Interviewer: What is the target, and where does the binder sit?

Designer: It is an antiterminator Q family protein from Bacillus. The binder, a nanobody, is modelled against a mostly helical site mixing hydrophobic and polar side chains. Every structure and outcome here is a computed prediction, not an assay measurement.

Interviewer: The target sequence is: METRRYTGDEAASDLIIDLKEAIRLAKLTDKQRDVLQLHYVFGYKQREIGAQLGIERSVVSRHLLAAEKKITKVYAHWSKLDRIGGYSI

The starting nanobody is: QVQLAESGGGLVQPGGSLRLSCSASGGTFYISWMGWYRQAPGKQRELVASIVNSGGVVTNYADSVKGRFTISRDNVEKRVYLEMNNLKPEDTAVYYCNALVDFDVYWGQGTQVTVSS

Backbone model:
């Protein structure tokens, strides 16, 4: 997966903006979004997320995996466009 | 920009009750997850209660407060409450409201709760 090519303080801000856009384009379900937020923003373990959402840990794991796959697909698409066109956006 | 403001803290005797309130302001936004954390001196901040509206309202509580604390929310006024009953000296802490909005976390300033005889 190819990341944006920026440097310095602007690179960190642009990386966060890219991630939020990838998440938007991934079209996550409500459950996938909730699991992703609790895991990556707060750092909760899957059992803790399950308790907070009223679902089992195995269901949390499936939602997280599905969310990550959807996001990875967006980055893969961006990388394919860059390779085909020879430019990075 | 989301801003959170807590109120309702104070000094109370053991066995007493307090109601904390947290209001959200700063624009048009939807908040699916809100929580209350607390931090006692020399201890790590811990989740006390959370409330999420994702296909229905789900609440969650730390074991130490189950049966004594109740989290609720008022979607019209964009507020979340923590009703604290049968308070114990161990509940003494600064209580923080927080929320997740579009993968960003927001915290209030904190409100002191002191349970002492």
């Amino acid at each position: 997966m190819e990341t944006r090519r920026y440097t310095g303080d602007e690179a960190a801000s642009d990386l966060i903006i890219d991630l939020k856009e990838a998440i938007r384009l991934a079209k996550l379900t409500d459950k996938q979004r909730d699991v992703l937020q609790l895991h990556y923003v707060f750092g909760y373990k899957q059992r803790e997320i399950g308790a907070q959402l009223g679902i089992e840990r195995s269901v949390v794991s499936r939602h997280l995996l599905a969310a990550e796959k959807k996001i990875t697909k967006v980055y893969a698409h961006w990388s394919k466009l860059d390779r085909i066109g020879g430019y990075s956006i | 920009q989301v801003q959170l403001a807590e109120s309702g803290g104070g000094l109370v005797q053991p066995g007493g009750s307090l109601r904390l309130s947290c209001s959200a302001s700063g624009g048009t936004f939807y908040i699916s997850w809100m929580g209350w954390y607390r931090q006692a001196p020399g201890k790590q901040r811990e989740l006390v209660a959370s409330i999420v509206n994702s296909g229905g309202v789900v609440t969650n509580y730390a074991d130490s407060v189950k049966g004594r604390f109740t989290i609720s929310r008022d979607n019209v006024e964009k507020r979340v409450y923590l009703e604290m009953n049968n308070l114990k000296p161990e509940d003494t802490a600064v209580y923080y409201c927080n929320a997740l909005v579009d993968f960003d976390v927001y915290w209030g300033q904190g409100t002191q709760v002191t349970v002492s005889s």

Numbering runs sequentially along each chain, without an antibody scheme. Each mutant is built from and compared with the incumbent, the best design so far. What do D102I and F103L do in the nanobody's CDR3 loop?

Designer: D102 only grazes target K20, R33 and Q37. F103 lies against target I23, R33, L36, Q37 and V41, with a backbone hydrogen bond to Q37. Predicted affinity decreases. No reliable pose emerges, but leucine may fill that broad patch less well than a ring.

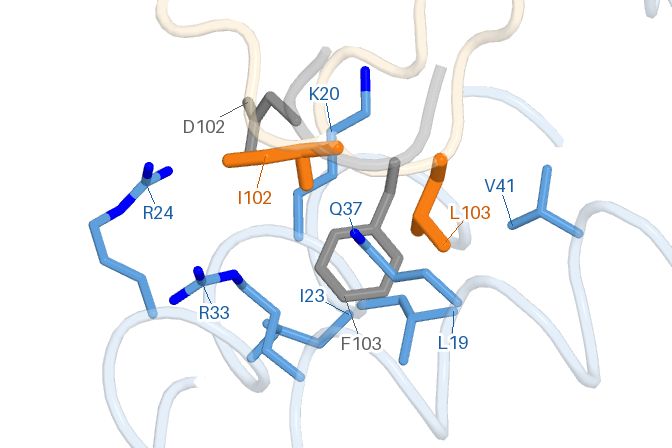
F103L and D102I near target K20, I23, R33 and Q37, with old side chains gray, new ones orange and target residues blue. Each close-up shows one of several predicted models, with close polar atoms joined by dashes; the text counts only contacts that most of the models share.

Interviewer: What about F103M with D104N?

Designer: Beside the F103 ring, D104 forms a salt bridge with target K20. The pair is predicted to weaken binding. The pose is uncertain, and losing either the ring or the charge could be responsible.

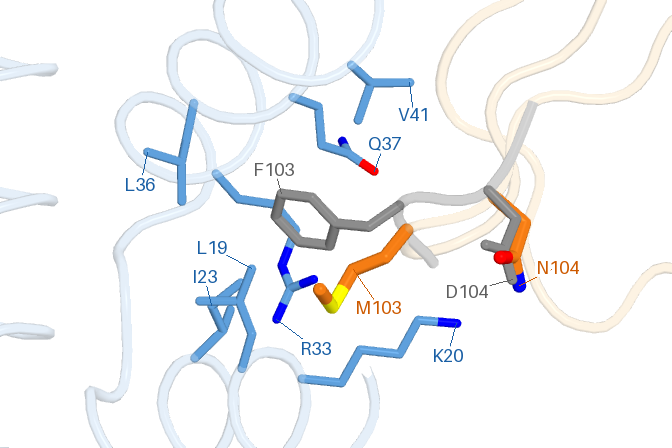
F103M and D104N, overlaid on the incumbent's pose, near target K20, I23 and V41.

Interviewer: And D102S alone?

Designer: This removes the aspartate that skims target K20, R33 and Q37. The predicted effect is negative. There is no dependable pose, but an acid near two basic residues may offer attraction even with little direct contact.

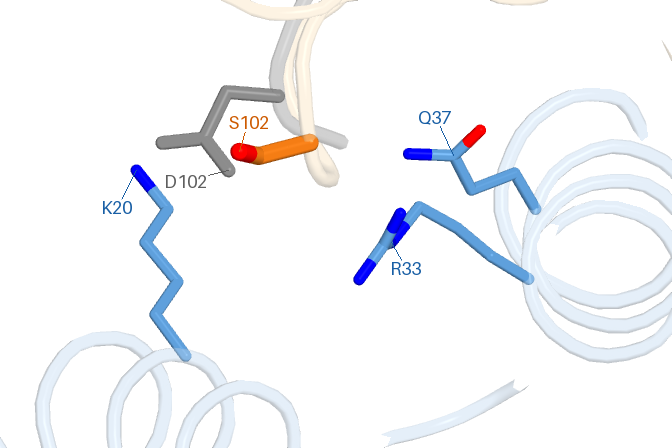
D102S beside target K20, R33 and Q37.

Interviewer: How do two lysines, S50K and D102K, fare?

Designer: S50, in CDR2, brushes target Q52, while D102 sits near those basic residues. The modelled interaction gets weaker, with no clear placement. Repulsion between K102 and target K20 or R33 is plausible, though K50 may contribute.

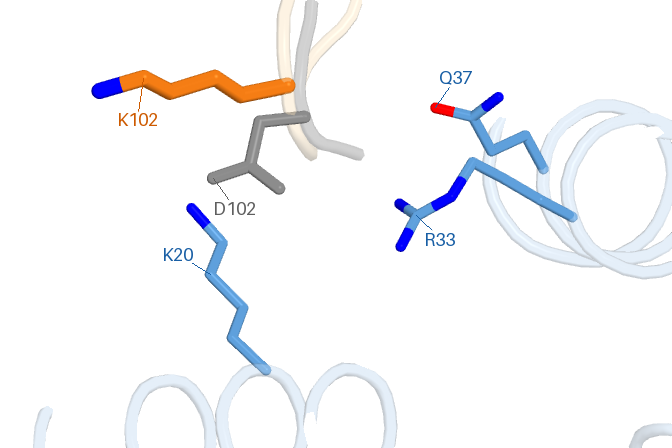
D102K, overlaid on the incumbent's pose, near target K20, R33 and Q37.

Interviewer: What happens with S32P and S54T?

Designer: S32, in CDR1, lightly touches target D34. S54, in CDR2, hydrogen bonds to D34 and has a backbone hydrogen bond to target K31. Predicted affinity is essentially unchanged, so the starting design stays the incumbent. P32 makes no lasting contact. T54 rests against target D30 and D34, keeping the D34 bond but losing the K31 bond, so gains and losses may cancel.

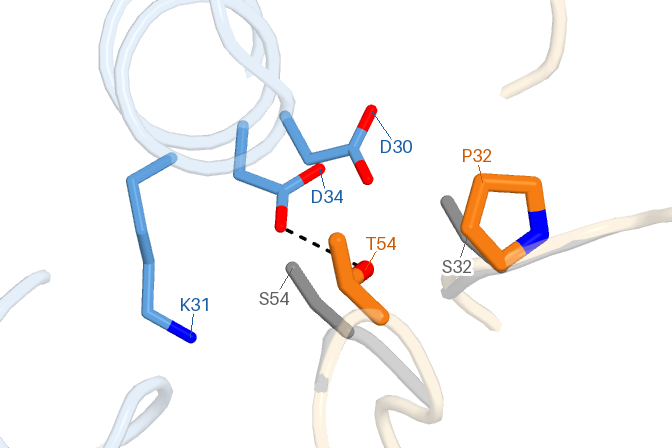
S54T and S32P with target D30, K31 and D34.

Interviewer: And S54G with L100S?

Designer: S54 makes those hydrogen bonds, and L100, in CDR3, leans on target V41 and F42. The combination is expected to hurt. Its geometry is unresolved, but glycine has no hydroxyl for target D34, and serine is probably poor cover for a hydrophobic surface.

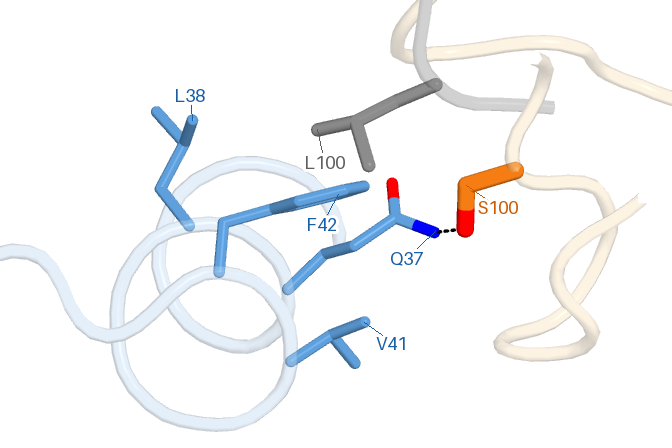
L100S beside target Q37, L38, V41 and F42.

Interviewer: What do W33S and F103N do?

Designer: W33, in CDR1, packs against target L38 and F42 and hydrogen bonds to Q52, while F103 covers the patch around target I23 and V41. Predicted affinity decreases, and no trustworthy pose results. Trading two aromatics for small polar residues likely sacrifices hydrophobic burial.

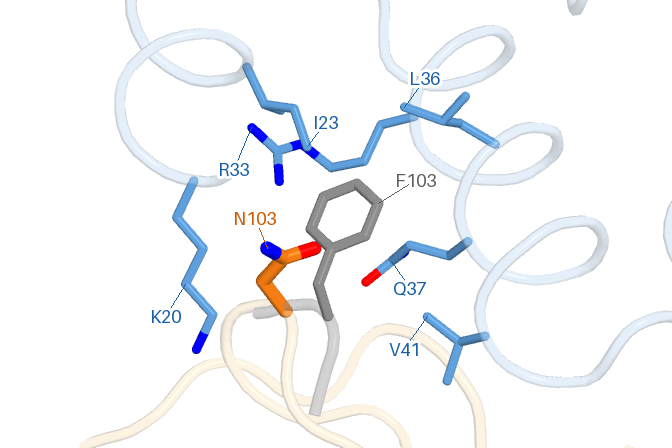
F103N, overlaid on the incumbent's pose, near target I23, L36 and V41.

Interviewer: What about S50T by itself?

Designer: The serine only just reaches target Q52. The modelled interaction gets stronger, and this mutant becomes the incumbent. T50 now packs against Q52, suggesting that its added methyl fills a small gap. Elsewhere, binder S32 gains a hydrogen bond to target D34, and binder N98 loses contact with target F42.

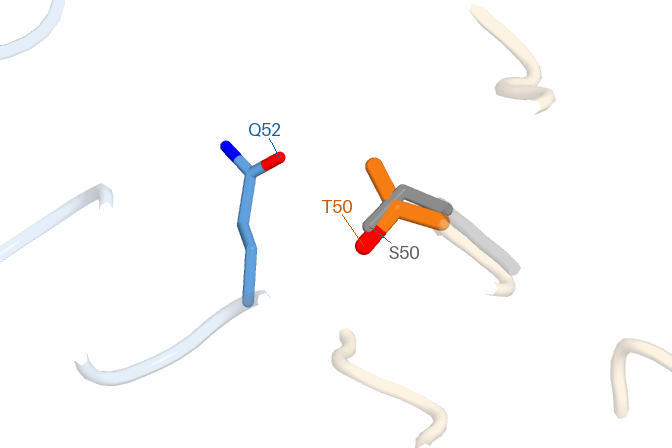
S50T beside target Q52.

Interviewer: With T50 carried forward, how do V58I and L100Y fare?

Designer: V58, in CDR2, touches target L53, and L100 now meets target Q37, V41 and F42. Predicted affinity decreases sharply. Both replacements are larger, so crowding is possible, but there is no reliable pose to confirm it.

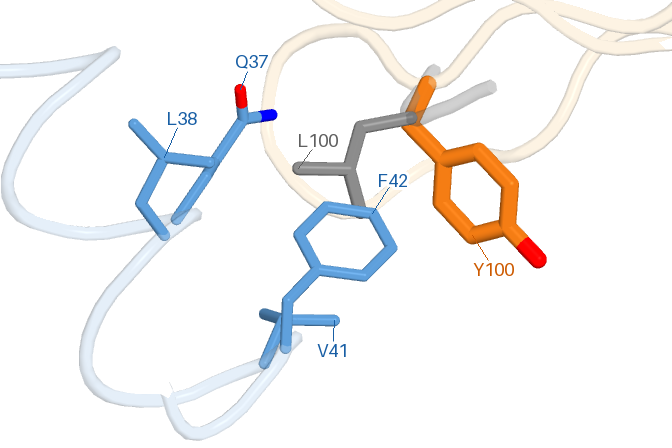
L100Y among target Q37, L38, V41 and F42.

Interviewer: And W33L with T50L?

Designer: Both old residues engage target Q52, and W33 also covers target L38 and F42. The predicted effect is strongly negative, with the placement left uncertain. Leucine cannot make tryptophan's side-chain hydrogen bond, and at position 50 it may be too bulky. This mutant cannot separate those explanations.

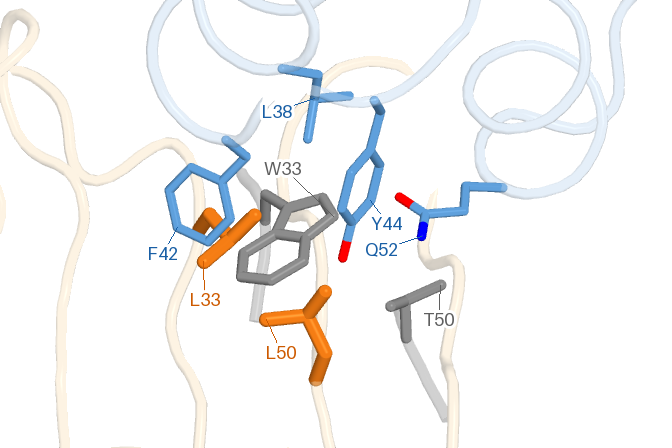
W33L and T50L near target L38, F42, Y44 and Q52.

Interviewer: What comes of V52R and D102N?

Designer: V52, in CDR2, rests on target L53, and D102 still skirts target K20, R33 and Q37. Together the substitutions are predicted to weaken binding greatly. Without a credible pose, I can only infer that arginine suits a hydrophobic contact poorly, or that the acid is missed again.

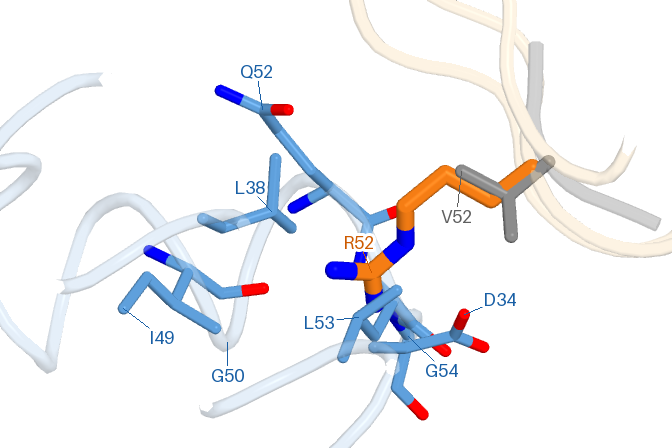
V52R, overlaid on the incumbent's pose, near target L38, Q52 and L53.

Interviewer: What about S54T paired with V105A?

Designer: S54 hydrogen bonds to target K31 and D34, and V105, in CDR3, touches target F42. Predicted affinity increases, and both substitutions join the incumbent. T54 keeps both bonds and adds packing against target D30 and K31. A105 still reaches F42, and binder L100 gains target L38. The added packing may explain it, although neither substitution is isolated.

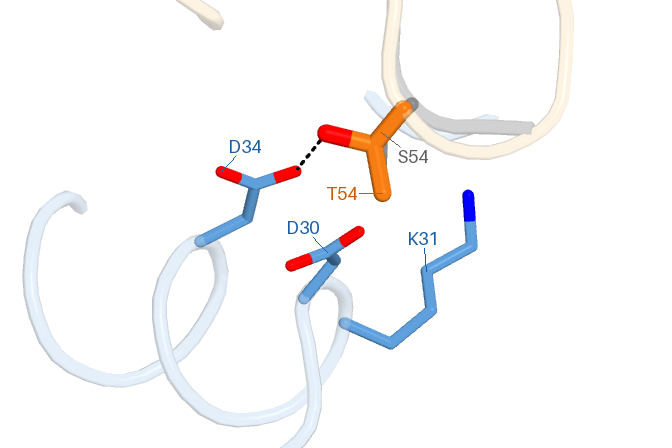
S54T beside target D30, K31 and D34.

Interviewer: How does W33L do with V57P?

Designer: W33 retains its contacts with target L38, F42 and Q52, whereas V57, in CDR2, has no consistent partner. The modelled interaction gets much weaker, and no pose is convincing. Proline could distort the backbone beside binder V58, and losing the tryptophan could also matter.

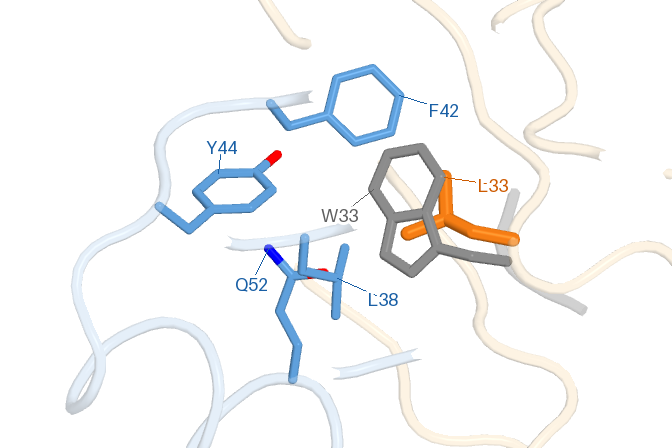
W33L near target L38, F42, Y44 and Q52.

Interviewer: And S32N with L100Y?

Designer: S32 hydrogen bonds to target D34, and L100 nestles among target Q37, L38, V41 and F42. This pair is expected to hurt considerably. The new contacts cannot be read with confidence. Both mutants carrying Y100 fall far behind, which hints that tyrosine is too large there, but asparagine might also disturb the D34 bond.

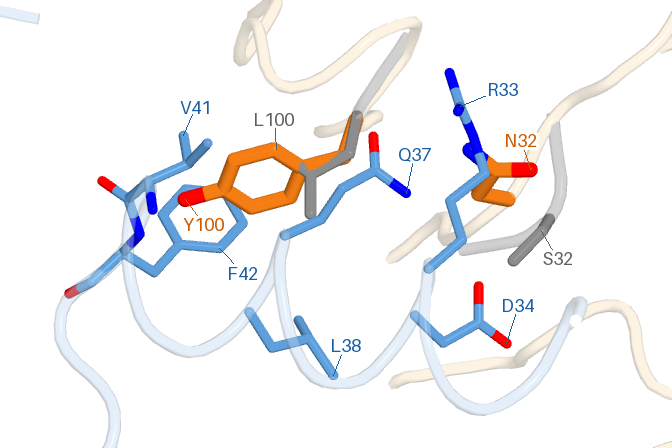
L100Y and S32N, overlaid on the incumbent's pose, near target D34, L38, V41 and F42.

Interviewer: What happens with Y30D and W33L?

Designer: Y30, in CDR1, has no stable contact with the target. W33 lies on target L38 and F42 and bonds to Q52. The predicted effect is positive, and both substitutions are carried forward. L33 packs against target D34, Q37 and L38, while binder D30 finds no steady partner. Binder D102 gains a backbone hydrogen bond to target Q37, and framework W107 reaches target F42.

The smaller leucine may let the nanobody settle differently. The earlier W33L setbacks might then reflect T50L and V57P, or Y30D may help in a way the contacts do not explain.

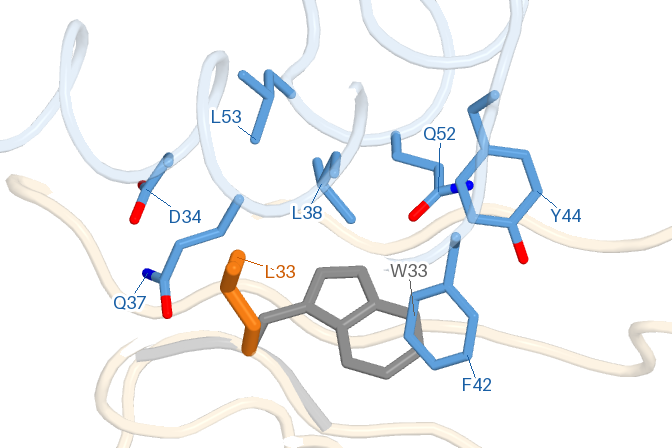
W33L among target D34, Q37, L38, F42 and Q52.

Interviewer: What does S32T do alone?

Designer: S32 still hydrogen bonds to target D34. The substitution is predicted to weaken binding substantially. T32 merely grazes D34, binder L33 loses its packing against target D34 and Q37, and binder T50 loses target Q52. The extra methyl probably does not fit, shifting neighboring contacts as well.

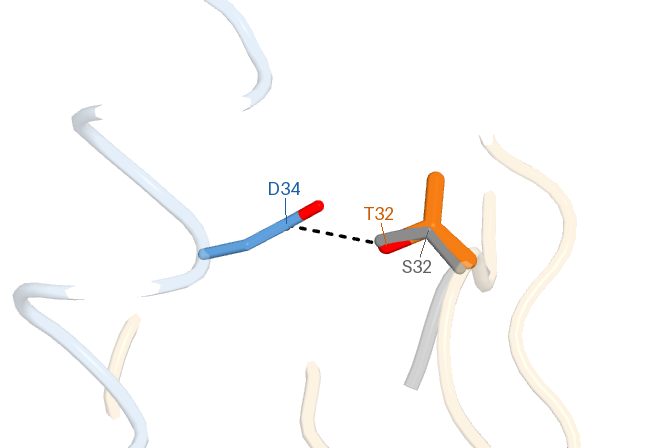
S32T beside target D34.

Interviewer: Which design is best overall?

Designer: The one carrying Y30D, W33L, S50T, S54T and V105A. Its predicted binding is far stronger than the starting design's, and its modelled interface is moderately confident. The sequence is: QVQLAESGGGLVQPGGSLRLSCSASGGTFDISLMGWYRQAPGKQRELVATIVNTGGVVTNYADSVKGRFTISRDNVEKRVYLEMNNLKPEDTAVYYCNALVDFDAYWGQGTQVTVSS

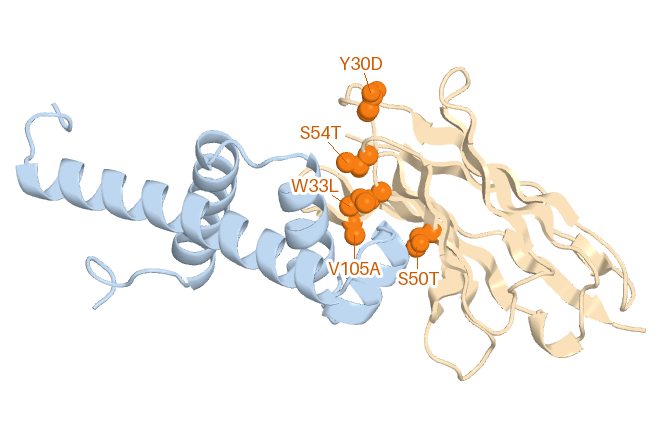
The whole final complex, with the target pale blue, the binder pale orange and side chains that differ from the start as orange spheres.

Interviewer: So what does this target want from a binder?

Designer: The predictions favor a hydrophobic CDR3 center flanked by acids. Phenylalanine at 103 covers target I23, R33, L36, Q37 and V41, and leucine at 100 covers target Q37, L38, V41 and F42. Binder N98, A105 and W107 also gather around F42. In the final model, binder D102 and D104 form salt bridges with target R33 and K20, respectively. Among these binder positions, only 102 is tested by a single substitution.

Around that center, they favor compact side chains: serine at 32 and threonine at 54 to hydrogen bond with target D34, threonine at 50 against target Q52, and leucine at 33, at least alongside Y30D. Valines at 52 and 58 cover target L53. From the framework, Y37 hydrogen bonds to target Y44, and N60 meets target A51 and Q52.

The clearest things to avoid are threonine at 32 and giving up the acid at 102. On the less direct evidence of paired substitutions, the predictions also disfavor replacing F103, serine or tyrosine at 100, lysine or leucine at 50, arginine at 52, glycine at 54 and proline at 57. Fit has to be judged position by position, since the same serine-to-threonine change is expected to help at 50 and hurt badly at 32.